# A nanobody against a KTSC domain-containing protein

A tryptophan, the only one in the target sequence, sits on a β-strand among the leucines of the binding site, with a short helix nearby. The target is a KTSC domain-containing protein from Actinomycetota, possibly just one domain of it, and the binder is a nanobody. Every structure and binding effect described here is computed, not measured.

Target sequence: MEQVVDLATRKSGSIAVALVWDRSDETLRVFAYDGLTGEEIVVPVSGEEAAEVYRHPFAYTARSVKSNHSAGN

Starting nanobody: EVQLVESGGGVVQPGGSLRLSCAASGFTISSYPMYWYRQAAGIERELIAAILAGDFAAYVDSVKGRFTISRDNSENTMYLQMNSLRAEDTGLYYCARARRRGSPGVGIRKSIDSWGQGTLVTVSS

Folding the sequences together gives this model.
């Protein structure tokens, strides 16, 4: 069973953030999207660091496993 | 010695409420990721709620809006307030502590180093 569960979500202006639990391996990831720039990131997190990364996702862009981001507008 | 002791389980009618407690000893509860799991008969324990750094609360969809996880650091106790209970909420409820300094690639279940004994919740008319 390959289910991805949103444990928390928020939206503020153009920024959308989700803390996501992958049931298949029980890992956590923070997804973030900036609708103005098109930047997307996916940051794997431990339970200890999840809240910090969820609150400030774009401070952790260097840790993103998503290799692509939009060219901007 | 690290110990987690759940209490507050019982029998309740559908639509009712219960508040579960998880009293912690041997560590400071606010310093660790903490979780509630439940186990219905014949299935594995499943994560239902998390309370993370800064009292950040997170939930699986099946309990969002009905359950509230919290902790009281002065009492070193975590809580699960359960409202609008349904028959499918019946099960054994466990609190769990995850180790600190976990790796992002290690799943929540594998990061847990302490479990409580469980407290039984039965939702029945």
């Amino acid at each position: 069973m390959e289910q991805v569960v949103d444990l928390a979500t928020r939206k503020s202006g153009s920024i959308a953030v989700a803390l996501v639990w992958d049931r298949s391996d029980e890992t956590l990831r923070v997804f973030a999207y900036d609708g103005l720039t098109g930047e997307e990131i996916v940051v794997p997190v431990s339970g200890e660091e999840a809240a910090e990364v969820y609150r400030h996702p774009f401070a952790y862009t260097a840790r993103s496993v998503k290799s692509n981001h939009s060219a901007g507008n | 010695e690290v110990q987690l002791v759940e209490s507050g389980g019982g029998v309740v009618q559908p639509g009712g409420s219960l508040r579960l407690s998880c009293a912690a000893s041997g560590f400071t509860i606010s310093s660790y990721p903490m979780y509630w799991y439940r186990q219905a008969a014949g299935i594995e324990r499943e994560l239902i709620a998390a309370i993370l750094a800064g009292d950040f609360a997170a939930y699986v969809d099946s309990v969002k809006g009905r359950f509230t996880i919290s902790r009281d650091n002065s009492e070193n106790t975590m809580y699960l307030q359960m409202n609008s209970l349904r028959a499918e909420d019946t099960g054994l409820y466990y609190c769990a502590r995850a180790r600190r300094r976990g790796s992002p690639g290690v799943g929540i279940r594998k990061s847990i180093d302490s479990w409580g004994q469980g407290t039984l919740v039965t939702v029945s008319s």

Numbering is sequential along each chain and follows no antibody scheme. In the starting model, the binder's CDR2 forms a main-chain hydrogen bond with target Leu7 and reaches the helix at Ala51 and Tyr54. CDR3 bonds to the backbone of target Glu26, while binder framework residues Leu47 and Val60 lie against the tryptophan, Trp21. Each variant is built on, and compared with, the best design so far, called the reference.

## 1. p.Ile108Val

When p.Ile108Val is modeled, the complex is stabilized. In CDR3, isoleucine lies against target Trp21 and Leu28. Valine, one carbon smaller, gives up Trp21 but keeps Leu28 and the main-chain hydrogen bond to target Glu26. The smaller branched side chain may let the loop settle more comfortably. This variant becomes the reference.

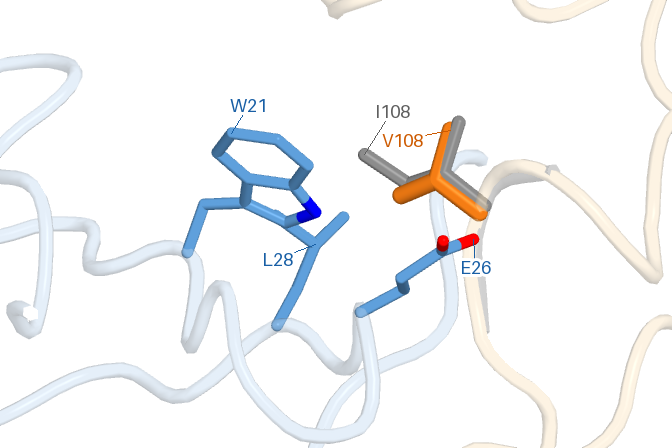
The p.Ile108Val replacement, with the old side chain in gray, the new one in orange, and target Trp21, Glu26 and Leu28 in blue. Only one of the repeated predictions is pictured each time, with dashes for its possible hydrogen bonds; some don't hold up in repeat predictions, and the text doesn't count them.

## 2. p.Ala57Pro/p.Val108Ile

The pair p.Ala57Pro/p.Val108Ile is predicted to render the binder far less potent than the reference. Isoleucine recovers target Trp21, and proline in CDR2 grazes target Ala8, where alanine has no lasting contact. Elsewhere, binder Arg101 loses its backbone hydrogen bond to target Glu48, and binder Arg109 its salt bridge with target Glu26. Undoing the previous gain probably explains part of the drop, and proline may add backbone strain.

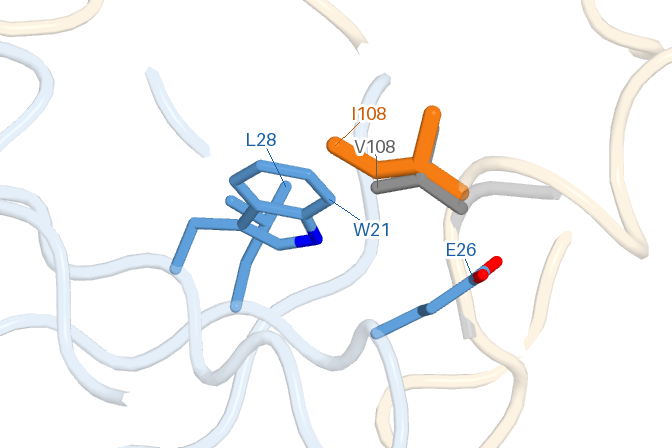
The p.Val108Ile replacement beside target Trp21, Glu26 and Leu28.

## 3. p.Pro104Gly

In silico, the affinity of the p.Pro104Gly variant declines sharply. This CDR3 proline rests on target Pro44 and Val45, whereas glycine only skims them, along with Ser46 and Glu49. Removing the ring takes away nonpolar surface and frees the backbone, and either could account for the loss.

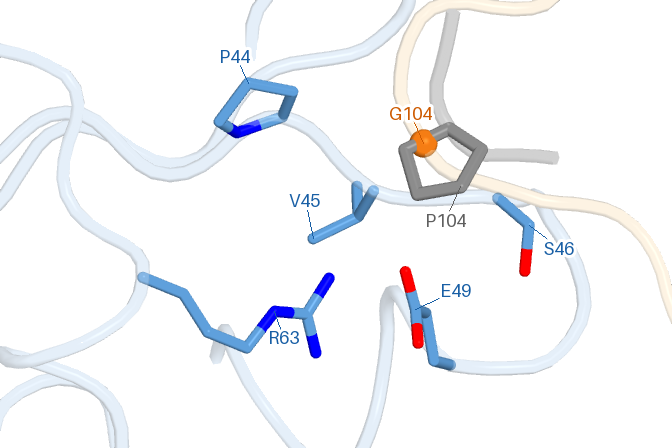
The p.Pro104Gly replacement with target Pro44, Val45, Ser46 and Glu49.

## 4. p.Tyr35Arg/p.Gly107Ala

The binder bearing p.Tyr35Arg/p.Gly107Ala falls far short of the reference in the prediction. Beforehand, Tyr35 in CDR1 lightly touches target Leu28 and Gly47, and Gly107 in CDR3 passes close to target Asp25, Glu26 and Thr27. The variant cannot be placed reliably on the target. A charge near leucine or a methyl group in a tight spot could be responsible, but the two effects cannot be separated.

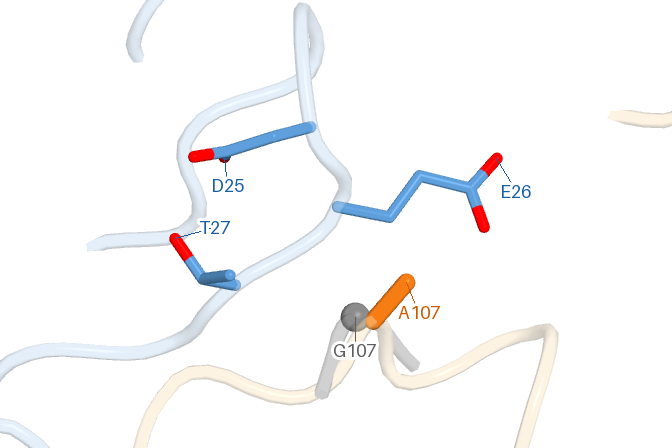
The p.Gly107Ala replacement near target Asp25, Glu26 and Thr27.

## 5. p.Phe56Leu/p.Ala58Gly

Next to the reference, the p.Phe56Leu/p.Ala58Gly variant is predicted to bind better. Both replacements trim CDR2. Leucine keeps phenylalanine's hold on target Ala51 and Tyr54 but not on Ala8 and Leu19, and glycine only brushes target Leu7, where alanine sits snugly.

Binder Gly54 gains a backbone hydrogen bond to target Arg55, while binder Pro33 and Arg100 come off target Glu48 and binder Arg109 loses its salt bridge. A slimmer loop may seat better against the helix, though neither replacement can be credited alone. Both are carried forward.

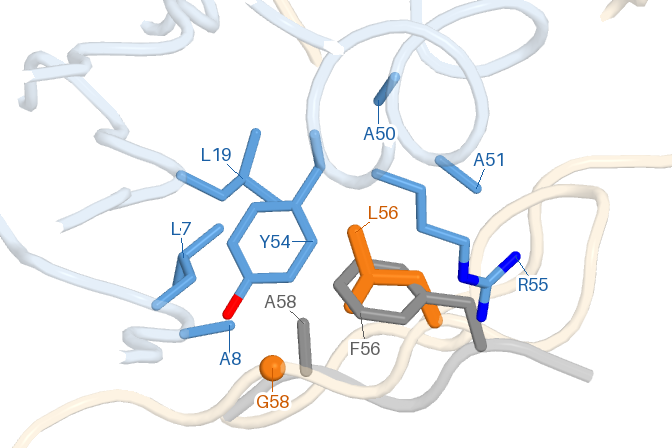
The p.Phe56Leu/p.Ala58Gly replacements with target Leu7, Ala8, Leu19, Ala51, Tyr54 and Arg55.

## 6. p.Tyr59Asn/p.Pro104Thr

With p.Tyr59Asn/p.Pro104Thr in place, predicted binding falls. Asparagine in CDR2 preserves the main-chain bond to target Leu7. Threonine still covers target Pro44 and Val45 and adds a hydrogen bond to Glu49, and CDR2 picks up contacts with target Gly47 and Leu19. The contacts therefore do not explain the decline, although losing proline's rigidity is one possible cause.

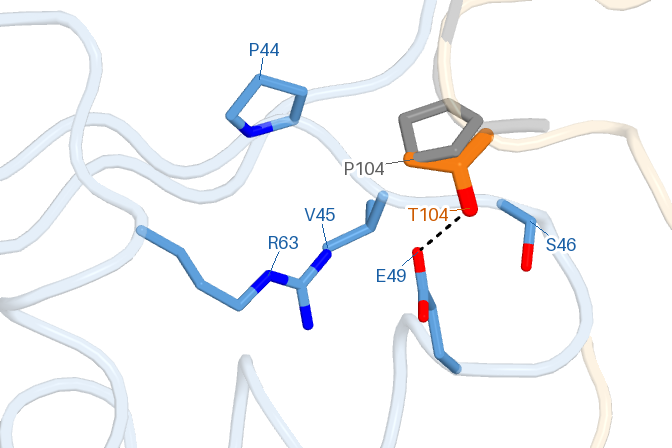
The p.Pro104Thr replacement with target Pro44, Val45, Ser46 and Glu49.

## 7. p.Asp55Gly

Modeling p.Asp55Gly leaves the stability of the complex essentially unchanged. At this CDR2 position, aspartate and glycine alike make only glancing contact with target Arg55, so the opposite charges apparently contribute little. Binder Leu56 now reaches target Leu19, without evident benefit, and the reference keeps its aspartate.

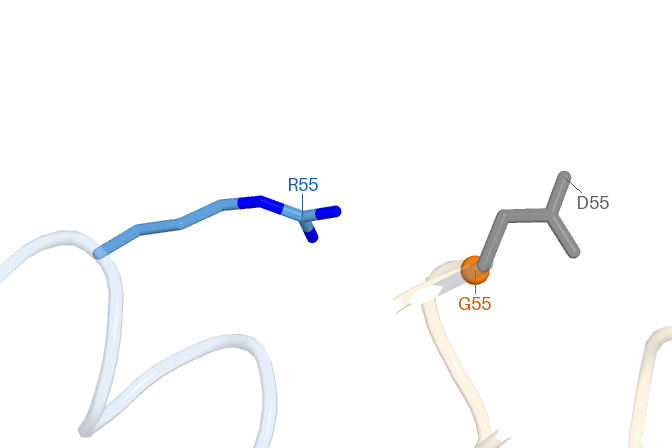
The p.Asp55Gly replacement next to target Arg55.

## 8. p.Leu52Ile

The p.Leu52Ile replacement is expected to make the binder much less potent. Leucine in CDR2 sits loosely near target Leu19, Gly47 and Ala50, while isoleucine presses on Ala50 and Ala51 of the target helix. The two are the same size, so shape is the likely issue: branching next to the backbone may crowd the helix while leaving the space toward Leu19 unfilled.

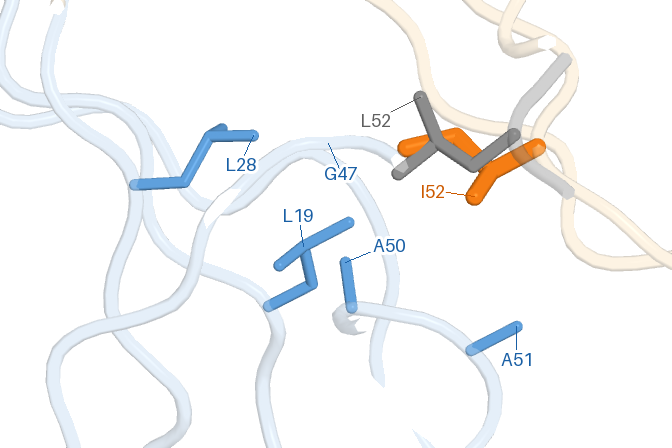
The p.Leu52Ile replacement among target Leu19, Leu28, Gly47, Ala50 and Ala51.

## 9. p.Tyr35Asp

The computed affinity of the p.Tyr35Asp variant drops far below that of the reference. Tyrosine's contact with target Leu28 and Gly47 is slight, yet with aspartate the model finds no trustworthy binding orientation. This single replacement shows that the position matters in itself, and a short, charged side chain presumably suits its nonpolar neighborhood poorly.

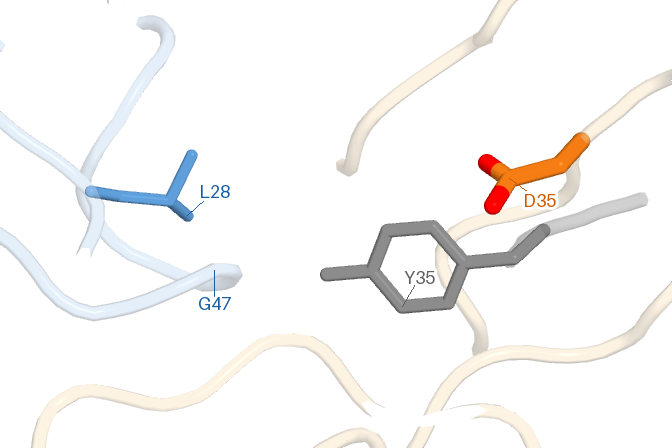
The p.Tyr35Asp replacement with target Leu28 and Gly47.

## 10. p.Leu56Phe/p.Pro104Gly

The binder carrying p.Leu56Phe/p.Pro104Gly is predicted to underperform the reference by a wide margin. Phenylalanine adds target Ala8 and Leu19 to leucine's contacts, but glycine again loosens the grip on target Pro44 and Val45. Among other shifts, binder Glu46 gains a salt bridge with target Arg23, while binder Gly54 and Arg109 lose their backbone bonds to target Arg55 and Glu26. Glycine is the likelier cause, since it is very costly alone in variant 3.

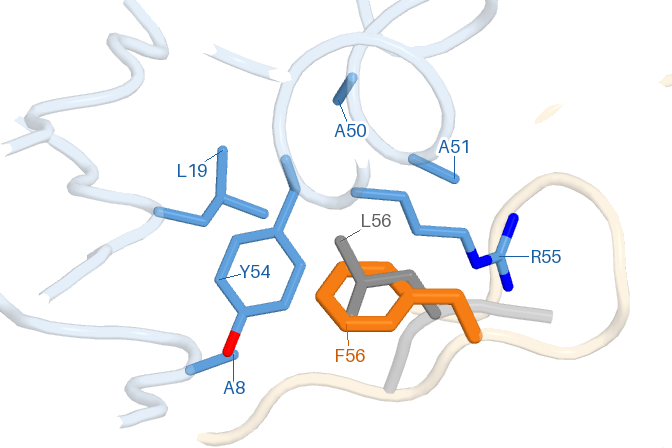
The p.Leu56Phe replacement with target Ala8, Leu19, Ala51 and Tyr54.

## 11. p.Val108His

Compared with the reference, the p.Val108His variant binds far worse in the model. Valine leans on target Leu28 while its backbone pairs with target Glu26. With histidine, the complex is too uncertain for contacts to be read. A larger, polar ring probably fits badly where a compact aliphatic group serves well.

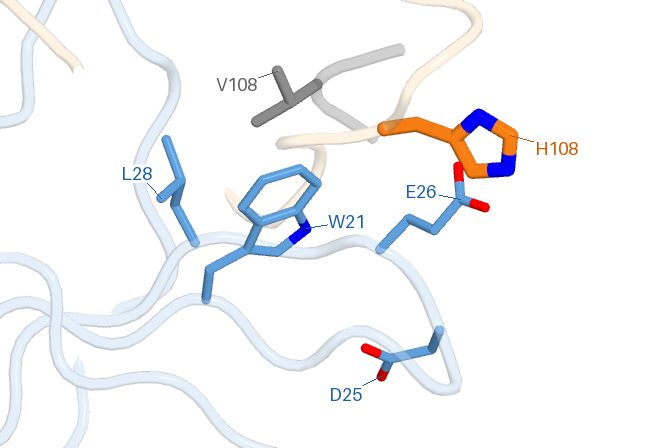
The p.Val108His replacement near target Trp21, Asp25, Glu26 and Leu28.

## 12. p.Leu52Phe

With p.Leu52Phe in place, predicted binding rises. Leucine's loose approaches to target Leu19, Gly47 and Ala50 become close contacts, and the ring also reaches target Leu28. Binder Val108 now meets target Trp21 as well. Phenylalanine appears to fill a hydrophobic hollow between strands and helix, reaching further than leucine without isoleucine's early branch. This variant becomes the reference.

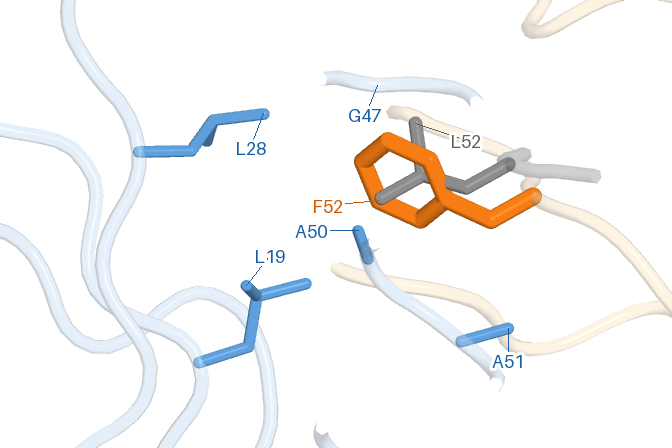
The p.Leu52Phe replacement among target Leu19, Leu28, Gly47 and Ala50.

## 13. p.Val108Asn

When p.Val108Asn is modeled, the complex is strongly destabilized. Asparagine loses valine's contacts with target Trp21 and Leu28, and its main-chain bond slips from target Glu26 to Asp25. Binder Arg109 releases target Glu26 and binder Val60 leaves Trp21, while binder Leu47 and Phe52 pick up target Leu7. A polar amide seems unable to hold the loop in register on this greasy patch.

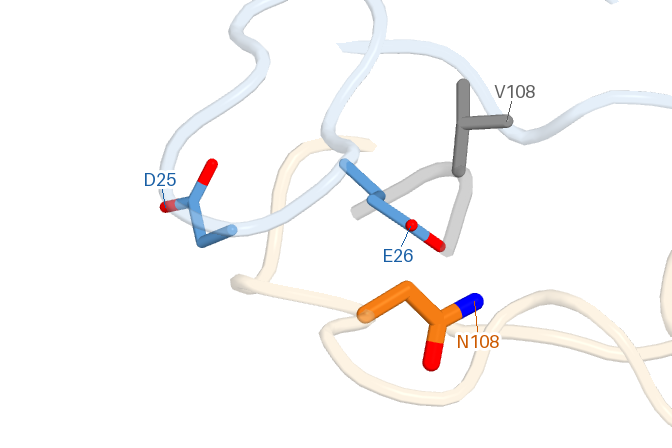
The p.Val108Asn replacement with target Asp25 and Glu26, the old binder superposed on the new pose.

## 14. p.Tyr35Met

By prediction, p.Tyr35Met leaves the binder far less potent than the reference. Methionine does not maintain tyrosine's light touch on target Leu28 and Gly47. Binder Val60 and Arg109 again lose target Trp21 and Glu26, respectively, as binder Leu47 gains target Leu7. Such scattered changes suggest that tyrosine helps set how the whole nanobody sits.

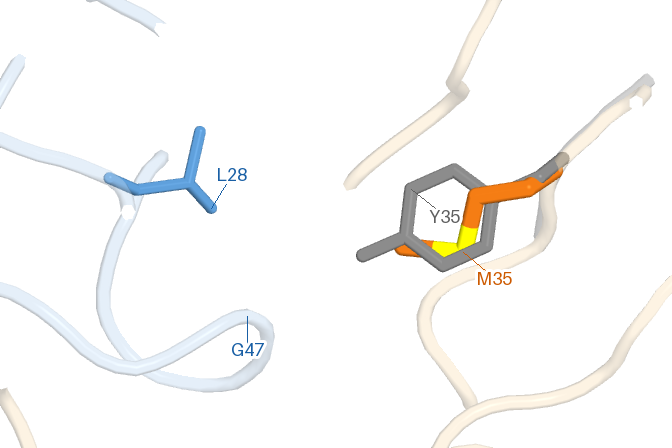
The p.Tyr35Met replacement with target Leu28 and Gly47.

## 15. p.Leu56Phe

In silico, the affinity of the p.Leu56Phe variant is on par with the reference. The ring keeps target Ala51 and Tyr54 and adds Ala8 and Leu19, but binder Gly54 loses its bond to target Arg55 and binder Val108 parts from target Trp21. Gains and losses seem to cancel, which also supports blaming glycine in variant 10. Leucine stays.

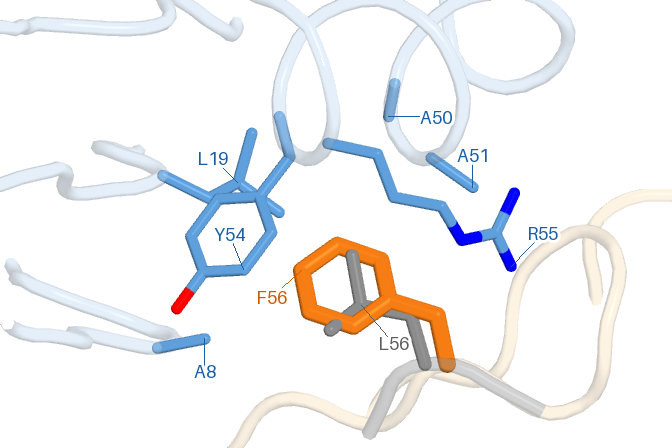
The p.Leu56Phe replacement beside target Ala8, Leu19, Ala51, Tyr54 and Arg55.

## 16. p.Arg101Ile/p.Gly102Asn

The binder bearing p.Arg101Ile/p.Gly102Asn performs much like the reference in the model. Both CDR3 positions are peripheral: arginine just reaches target Glu48, and glycine skirts target Ser46 and Glu48. Afterwards, isoleucine has no persistent partner and asparagine merely grazes Ser46. Little contact is gained or lost, and neither replacement is kept.

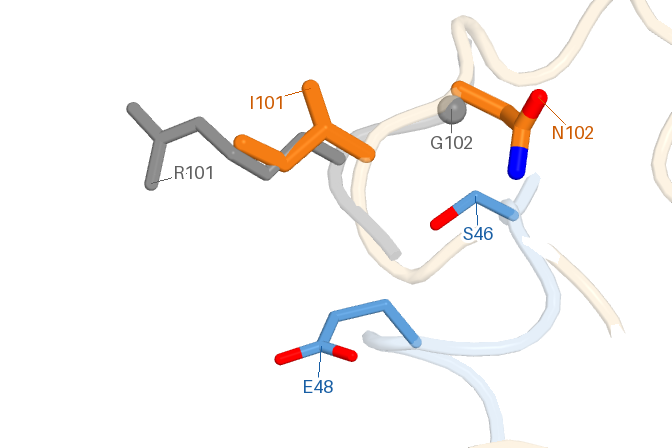
The p.Arg101Ile/p.Gly102Asn replacements near target Ser46 and Glu48.

## 17. p.Tyr35Leu

Set against the reference, the p.Tyr35Leu variant is predicted to bind worse. Leucine drops the faint contacts with target Leu28 and Gly47, and binder Leu47, Val60 and Arg109 change contacts just as they do with methionine. The penalty is smaller here, but hydrophobicity alone apparently cannot substitute for tyrosine's ring or hydroxyl.

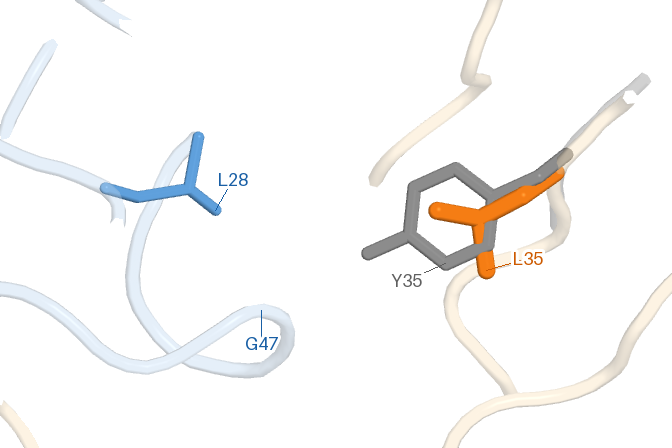
The p.Tyr35Leu replacement with target Leu28 and Gly47.

## 18. p.Leu56Ile/p.Gly107Tyr

With p.Leu56Ile/p.Gly107Tyr in place, computed binding falls steeply. In the reference, leucine lies against target Ala51 and Tyr54, and glycine runs beside target Asp25 to Thr27. The variant yields no dependable arrangement of the two proteins. Tyrosine may be too bulky for glycine's place, but isoleucine's branching could also contribute.

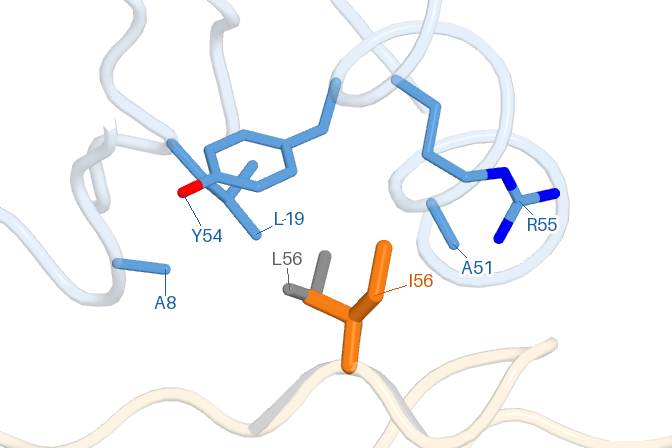
The p.Leu56Ile replacement with target Ala8, Leu19, Ala51 and Tyr54.

## The resulting design and what the target wants

The best design is variant 12, which carries p.Leu52Phe/p.Phe56Leu/p.Ala58Gly/p.Ile108Val. It is predicted to bind far better than the starting nanobody, and its interface is modeled with confidence.

Final sequence: EVQLVESGGGVVQPGGSLRLSCAASGFTISSYPMYWYRQAAGIERELIAAIFAGDLAGYVDSVKGRFTISRDNSENTMYLQMNSLRAEDTGLYYCARARRRGSPGVGVRKSIDSWGQGTLVTVSS

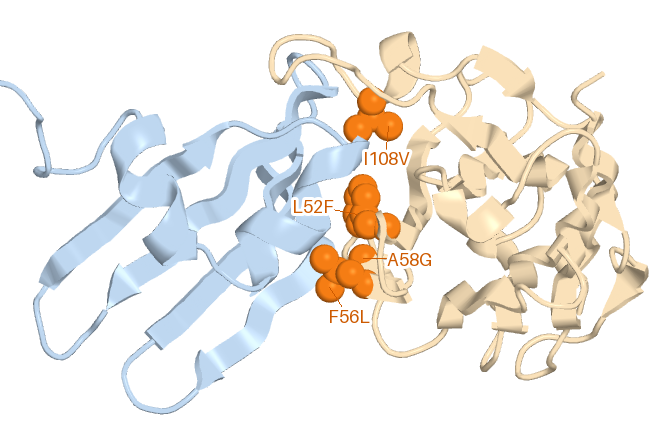
The final complex, with the target in pale blue, the binder in pale orange, and side chains that differ from the start as orange spheres.

The predictions favor a binder that covers the hydrophobic surface around target Leu19, Trp21 and Leu28, anchored by main-chain bonds from binder Tyr59 to target Leu7 and from binder Val108 and Arg109 to target Glu26. On the binder, they favor phenylalanine at 52 between strands and helix, compact valine at 108, proline at 104, and tyrosine at 35 despite its slight contact. Framework Leu47 and Val60 cover the target's tryptophan throughout the accepted designs. Binder position 56 takes leucine or phenylalanine, and glycine at 58 belongs to a favorable pair, though it is never tested alone. Positions 55, 101 and 102 tolerate the replacements tried.

The predictions argue against isoleucine at 52, glycine at 104, polar side chains at 108, and charged or aliphatic ones at 35. Proline at 57 and anything larger than glycine at 107 are also suspect, although the evidence comes only from paired replacements. Overall, they favor nonpolar side chains of the appropriate shape over simply adding contacts.